# Side-chain swaps in a nanobody designed against excinuclease ABC subunit C

The target was subunit C of excinuclease ABC, a bacterial DNA repair enzyme, from Cytophagales. The sequence used may represent a single domain.

Target sequence: MDTFTVYILYSPTIDKFYIGYTSNIEQRLHFHNDSDKNKIWTKRGQPWEVFFTIQGLHKSQALKIEKYIKRMKSKKHIQELPNNPKSVEELKVKFR

Starting nanobody: EVQLVESGGGLVQPGGSLRLSCAASGSISRIYTMAWYRQAPGKGRELVAGITSDGTTNYADSVKGRFTISRDNAKNTLYLQMNSLRPEDTAVYYCAFLISRRDTGNLGTYWGQGTLVTVSS

A model of the two together, with the target as the first chain:
Amino acid sequence: MDTFTVYILYSPTIDKFYIGYTSNIEQRLHFHNDSDKNKIWTKRGQPWEVFFTIQGLHKSQALKIEKYIKRMKSKKHIQELPNNPKSVEELKVKFR
Amino acid sequence: EVQLVESGGGLVQPGGSLRLSCAASGSISRIYTMAWYRQAPGKGRELVAGITSDGTTNYADSVKGRFTISRDNAKNTLYLQMNSLRPEDTAVYYCAFLISRRDTGNLGTYWGQGTLVTVSS
């Protein structure tokens, strides 16, 4: 029914990536960048910008893909995702 | 290619008003969230106000009641009406849009170059 998005944010301020998933990317981006609502650990990295998304996912699929990307803990691998569309499609199939 | 261009900055006395504009051009499929940020000398860039594609707004506490964000979707343009300006509002103001590109379909955040607002007597 609702589609989910796995999103990767980048902070130029602290040179870090943040990975999450949501059914509403607009509100989620507002949350990460709202200094009044956002809690301490992501506040140092504001402003966060959208680096990459994987859209059109089921909730369980998005959760599994998000956890997979988080477990990599590889800045290099994350940075190469936009250049590897076949790898992204393989993830969507793998965690279908 | 996508470009955002801010305008409307300048020098104004305390208590004065300014209206900022930000227009997007290029290979745009859709514009989602639009926002204004500001950066004072020696400080980080902070959110001033945001507006979603459905018109939901949010404001930093420091500007509530004084600043009004609005958007014109037909013109791909964002506005910030700044009233009752104070010296602490002095900063470079940047617009940021969440855009899906027509040429690639990709969703990303795009920034303008900045426009300087100076509030000084």

The site combined a helical face (target I25, E26, Q27, L29, H30 and N33), a strand stretch running from E49 to Q55, and loop residues including D36 and P47. The binder's CDR1 and CDR2 loops met the helix, CDR3 reached both helix and strand, and framework residues lay against P47. Numbering is sequential along each chain and follows no antibody scheme.

Every structure and every verdict on binding came from computation, not measurement. Each candidate carried one swap in the binder and was compared with the baseline, the best design up to that point.

## Y32→R

Binder Y32, in CDR1, rested against target E26. Arginine there was flagged for a large predicted loss of affinity, and tyrosine was kept. The candidate had no reliable modelled placement. Although arginine can pair with glutamate, it apparently could not replace the fit of tyrosine.

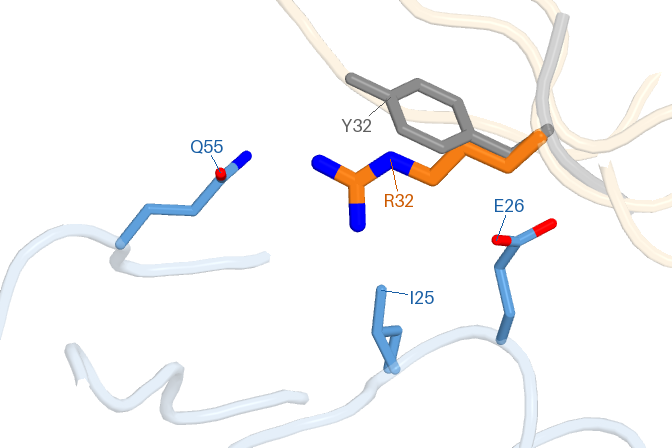
Y32→R overlaid on the baseline pose near target I25, E26 and Q55, with the old side chain gray, the new one orange and target residues blue. In every panel, a dashed line is a polar contact in that particular model; the text counts only contacts that most of the models share.

## T109→K

Binder T109, in CDR3, touched target E49 and hydrogen-bonded to the backbone of V50. Relative to the baseline, lysine greatly weakened the predicted association and was discarded. No dependable complex emerged. A long, flexible cation probably could not reproduce threonine's close fit to the strand, even with an acid nearby.

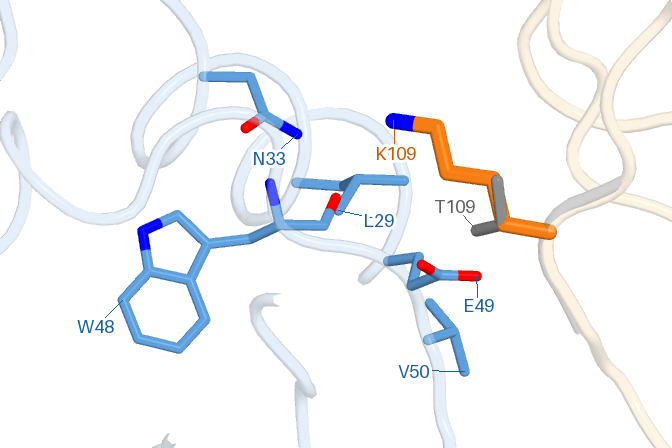
T109→K overlaid on the baseline pose, with target L29, N33, W48, E49 and V50.

## L98→M

Binder L98, in CDR3, sat against a hydrophobic patch of target I25, L29 and V50. The computed affinity of the methionine candidate came out about even, so leucine stayed. Methionine kept all three contacts and added E26. Being nonpolar, flexible and similar in volume, it seemed to fill the same role.

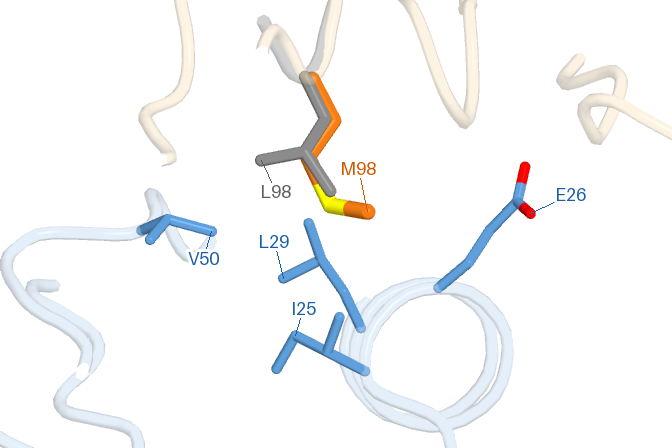
L98→M, with target I25, E26, L29 and V50.

## L98→K

Lysine next replaced the leucine facing target I25, L29 and V50. This mutant was expected to bind far less avidly than the baseline and was dropped. Its position on the target was uncertain. The likely cost was stripping water from a charged amine among nonpolar side chains.

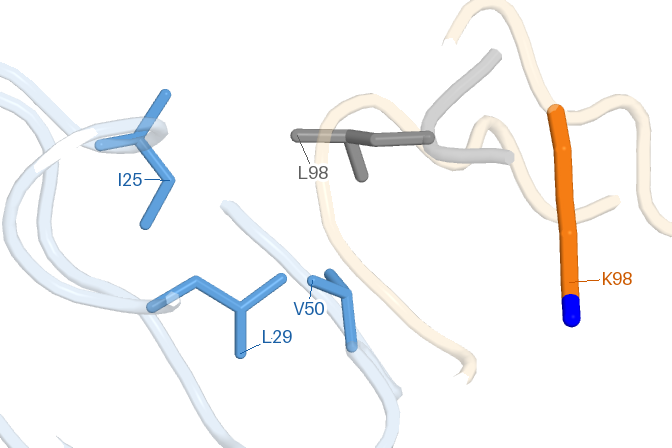
L98→K, with target I25, L29 and V50.

## L98→E

Glutamate was tried against the same three hydrophobic target residues. With this swap, predicted binding went down sharply, and leucine again remained. No convincing binding geometry was found. Since both charges fared badly, the patch probably disfavored buried charge of either sign.

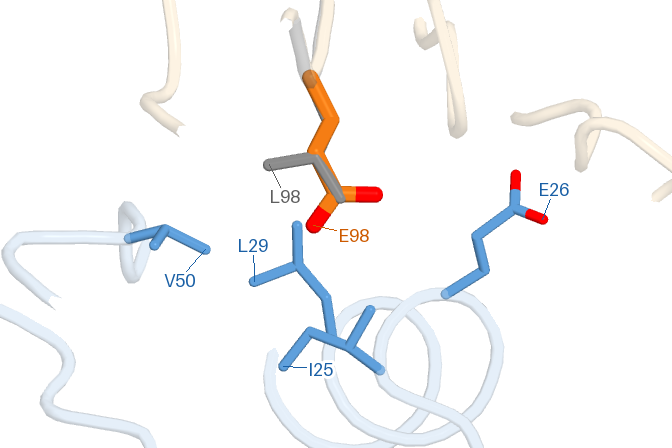
L98→E overlaid on the baseline pose, with target I25, E26, L29 and V50.

## L107→I

Binder L107, in CDR3, contacted target I25 and T53. Isoleucine was flagged as making little predicted difference to affinity and was not adopted. It exchanged both contacts for Q55, which also gained a hydrogen bond with the backbone of binder G105. At target H30, binder T33 lost contact and binder N58 went from hydrogen bonding to simple packing. Gains and losses may have cancelled.

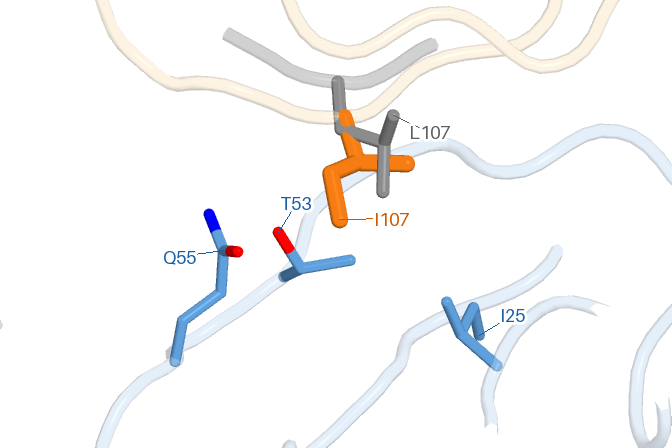
L107→I, with target I25, T53 and Q55.

## I51→H

Binder I51, in CDR2, only grazed target H30. Relative to the baseline, histidine greatly strengthened the predicted association, and this candidate became the baseline.

H51 itself made no lasting contact with the target. Elsewhere, binder T33 gained packing against E26, Y37 against N33 and L47 against H30, while H30 lost its contact with T33 and its hydrogen bond to N58. The swap may have acted indirectly by reseating its neighbors on the helix, though the contacts did not explain the size of the gain.

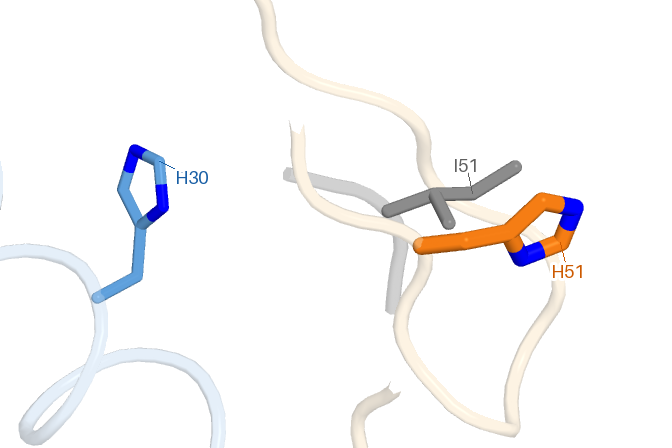
I51→H, with target H30.

## N106→Q

Binder N106, in CDR3, had no consistent partner on the target. The modelled affinity of the glutamine candidate came out level with the baseline, so asparagine stayed. The longer side chain reached target F52, but that extra contact apparently contributed little.

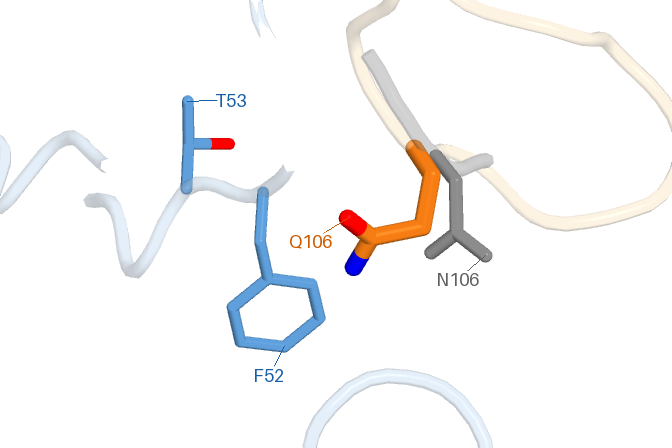
N106→Q, with target F52 and T53.

## G108→D

Binder G108, in CDR3, just brushed target V50. The aspartate mutant was expected to bind much less avidly and was set aside. It could not be placed on the target with confidence. Glycine permits backbone shapes and close approaches that other residues resist, and the loop may have relied on these.

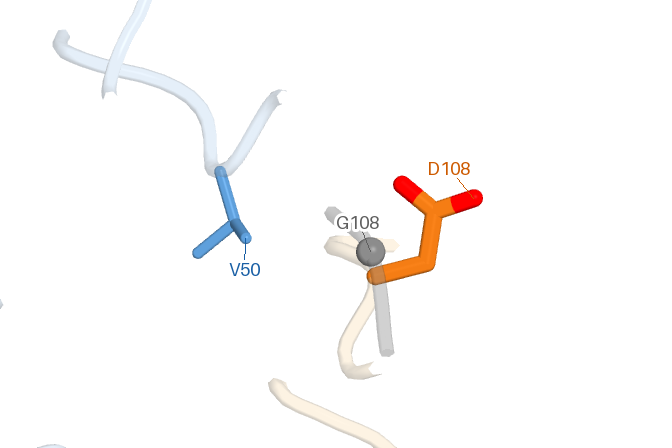
G108→D, with target V50.

## G108→V

Valine was then substituted for the same glycine beside target V50. With it, predicted binding fell steeply, and glycine was retained. The binder adopted a different pose, in which V108 had no stable target contact. Charge alone was therefore unlikely to explain the aspartate result, since a nonpolar side chain also upset the complex.

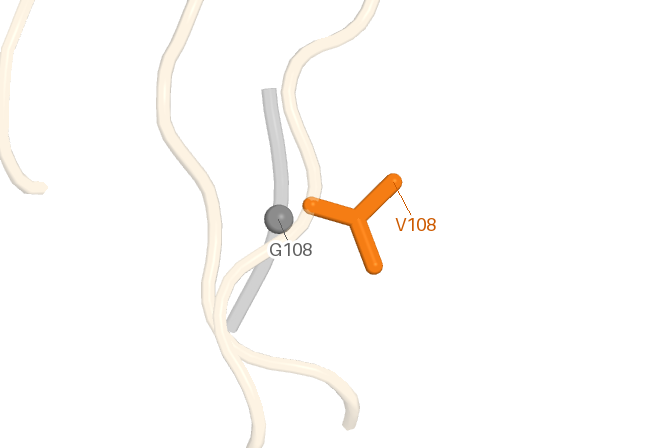
G108→V, with the earlier binder overlaid on the candidate's pose and no target residue near enough to be drawn.

## T109→S

In this baseline, binder T109 touched target E49 and made two hydrogen bonds to the V50 backbone, one through its own backbone. Serine was flagged for a large predicted affinity loss and was not kept. The model gave no trustworthy pose. Serine retains the hydroxyl but lacks the methyl, which suggested that threonine's branch supplied packing or held the residue in a strand-like shape.

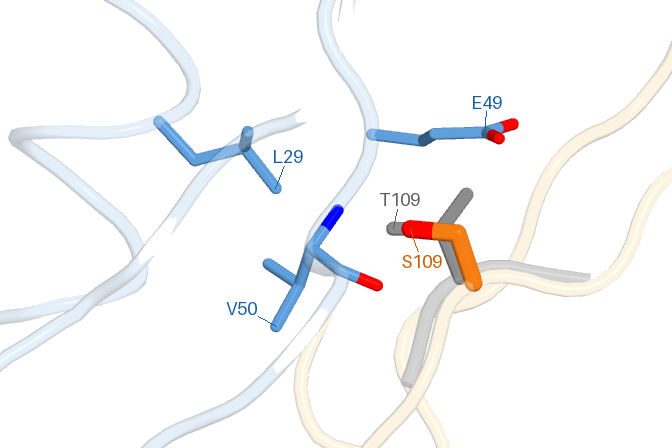
T109→S overlaid on the baseline pose, with target L29, E49 and V50.

## T52→D

Binder T52, in CDR2, lay against target E26. Relative to the baseline, aspartate strengthened the predicted association and was carried forward with H51. D52 kept the contact but brought a negative charge close to that of E26, and binder T33 lost one hydrogen bond to E26. Both changes would ordinarily be unfavorable, so the contacts did not account for the gain.

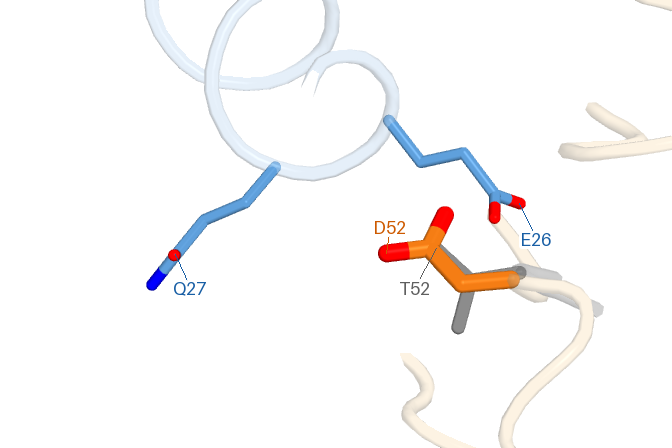
T52→D, with target E26 and Q27.

## L107→M

Binder L107 by now contacted only target T53. The computed affinity of the methionine candidate came out ahead, making it the new baseline. M107 touched both T53 and I25, and binder W111 gained contact with target E49. Methionine's longer, unbranched chain plausibly bridged strand and helix, whereas isoleucine, in an earlier baseline, had turned toward Q55.

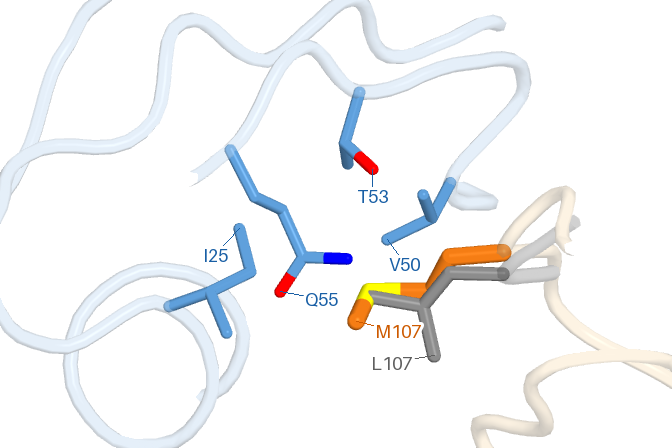
L107→M, with target I25, V50, T53 and Q55.

## L98→V

Binder L98 now rested on target I25 and V50. The valine mutant was expected to bind far less avidly, and leucine was kept. V98 touched L29 and V50 but not I25, and binder M107 gained contact with V50. Binder T33 lost hydrogen bonds to E26 and H30, and Y37 lost its packing against N33. The shorter side chain probably underfilled the patch and disturbed the fit along the helix.

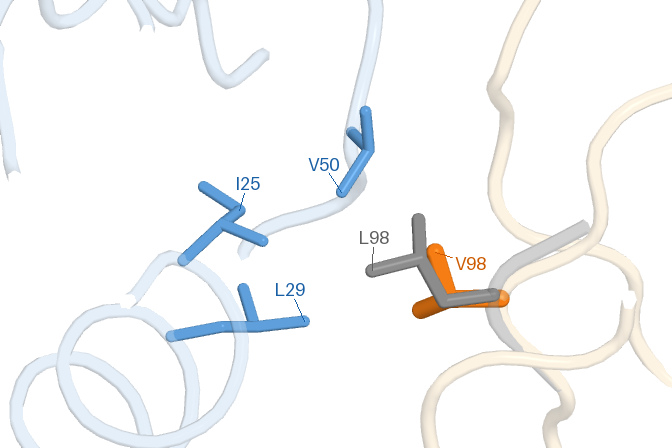
L98→V, with target I25, L29 and V50.

## G108→Y

Tyrosine was placed at binder G108, which had only skimmed target V50. Predicted binding went down, and the baseline stood. Y108 reached target F51, while binder W111 lost contact with E49. The penalty was milder than those of aspartate and valine in an earlier baseline, so size alone did not explain the series. Aromatic packing may have partly repaid the cost of losing glycine.

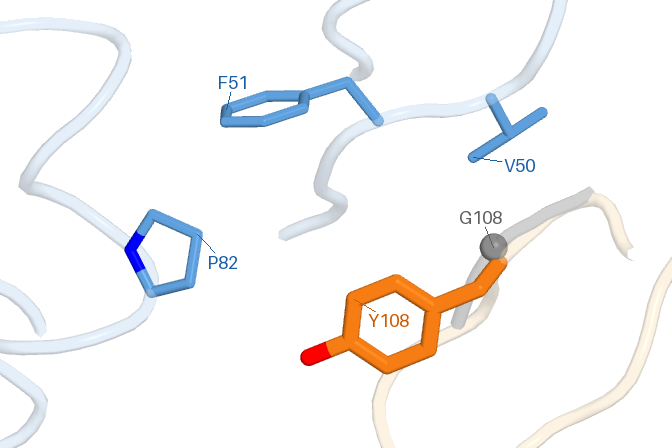
G108→Y, with target V50, F51 and P82.

## Y32→F

Binder Y32 still leaned on target E26. Phenylalanine was flagged for a large predicted drop in affinity, so tyrosine stayed. The pose shifted, leaving F32 without a persistent target contact. Binder T33 and D52 lost hydrogen bonds to H30, and W111 lost contact with E49. Only a hydroxyl had been removed, so that group seemed important, although no hydrogen bond from it to the target had been identified.

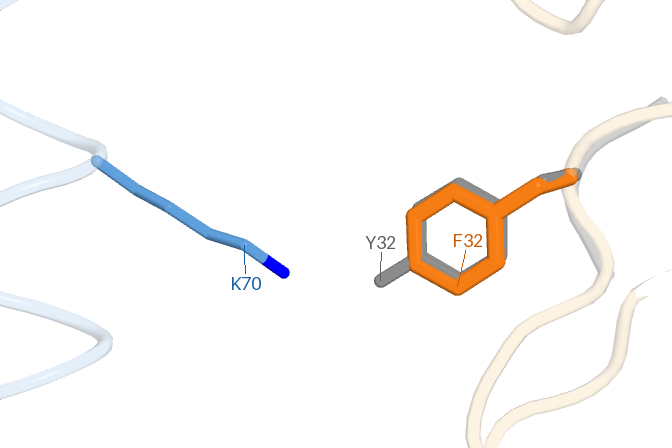
Y32→F, with the earlier binder overlaid on the candidate's pose and target K70 drawn.

## L98→F

Phenylalanine replaced binder L98 against target I25 and V50. Relative to the baseline, it greatly weakened the predicted association and was discarded. No well-defined pose resulted. The rigid ring was probably too bulky for this space. Together with valine, it suggested that the patch selected for shape as well as hydrophobicity.

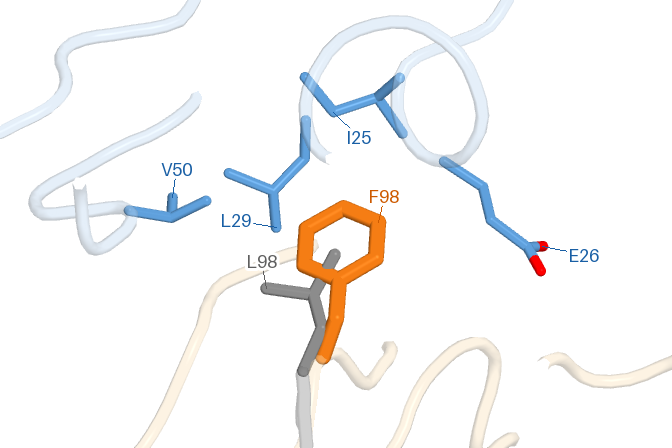
L98→F, with target I25, E26, L29 and V50.

## D52→F

Binder D52 lay against the like-charged target E26 and, in this baseline, hydrogen-bonded to H30. The predicted affinity of the phenylalanine candidate came out about even, and aspartate remained. The ring spread across E26, Q27 and H30. Binder T33 traded its hydrogen bond to H30 for one to E26, L47 gained contact with H30, and W111 lost contact with E49. Broader packing may have offset the lost interactions, suggesting that negative charge was not essential here.

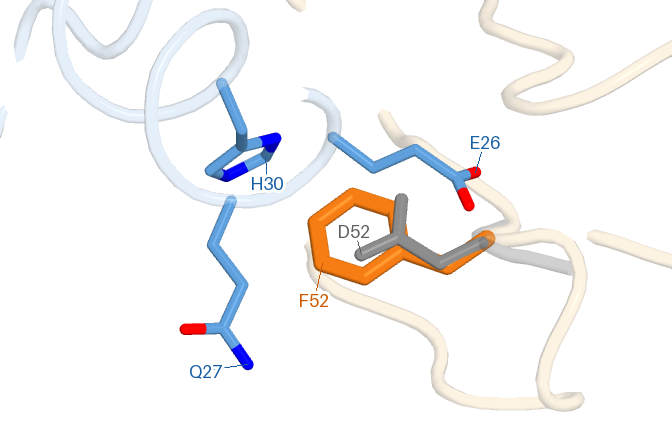
D52→F, with target E26, Q27 and H30.

## The resulting design

The best design carried I51→H, T52→D and L107→M. It was predicted to bind far better than the starting nanobody, with a confidently modelled interface.

Final sequence: EVQLVESGGGLVQPGGSLRLSCAASGSISRIYTMAWYRQAPGKGRELVAGHDSDGTTNYADSVKGRFTISRDNAKNTLYLQMNSLRPEDTAVYYCAFLISRRDTGNMGTYWGQGTLVTVSS

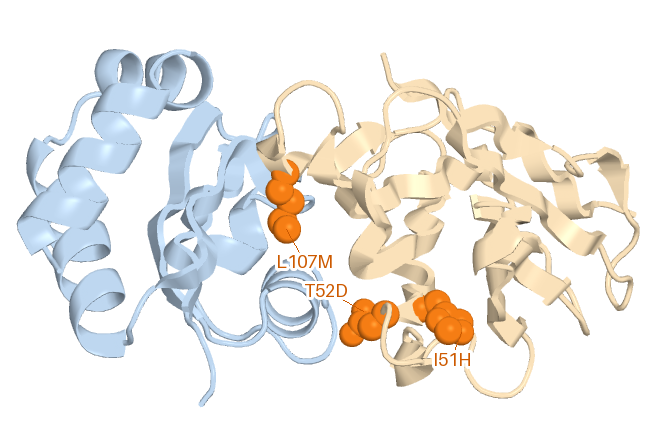
The whole final complex, with the target pale blue, the binder pale orange and the side chains that differ from the start as orange spheres.

## What this target wants from a binder

At the hydrophobic patch of target I25, L29 and V50, the predictions favored a medium-sized nonpolar side chain at binder position 98, either leucine or methionine. Charged residues, the shorter valine and the aromatic phenylalanine all carried large penalties. Nearby, methionine was preferred at binder 107, where it spanned target I25 and T53.

Along the target strand, they favored threonine at binder 109, hydrogen-bonded to the V50 backbone, with glycine before it at 108. Every replacement tried at either position lowered predicted binding, whereas binder 106 accepted either amide.

On the helix, they favored tyrosine at binder 32 beside target E26, histidine at 51 despite its lack of direct contact, and aspartate or phenylalanine at 52. Binder T33 and S53 supplied hydrogen bonds to the helix, and framework Y37, R45 and W111 surrounded target P47, but these positions were never varied.

The predictions argued against adding a positive charge merely because an acid lay nearby, and against assuming that the removal of one methyl or hydroxyl would be harmless.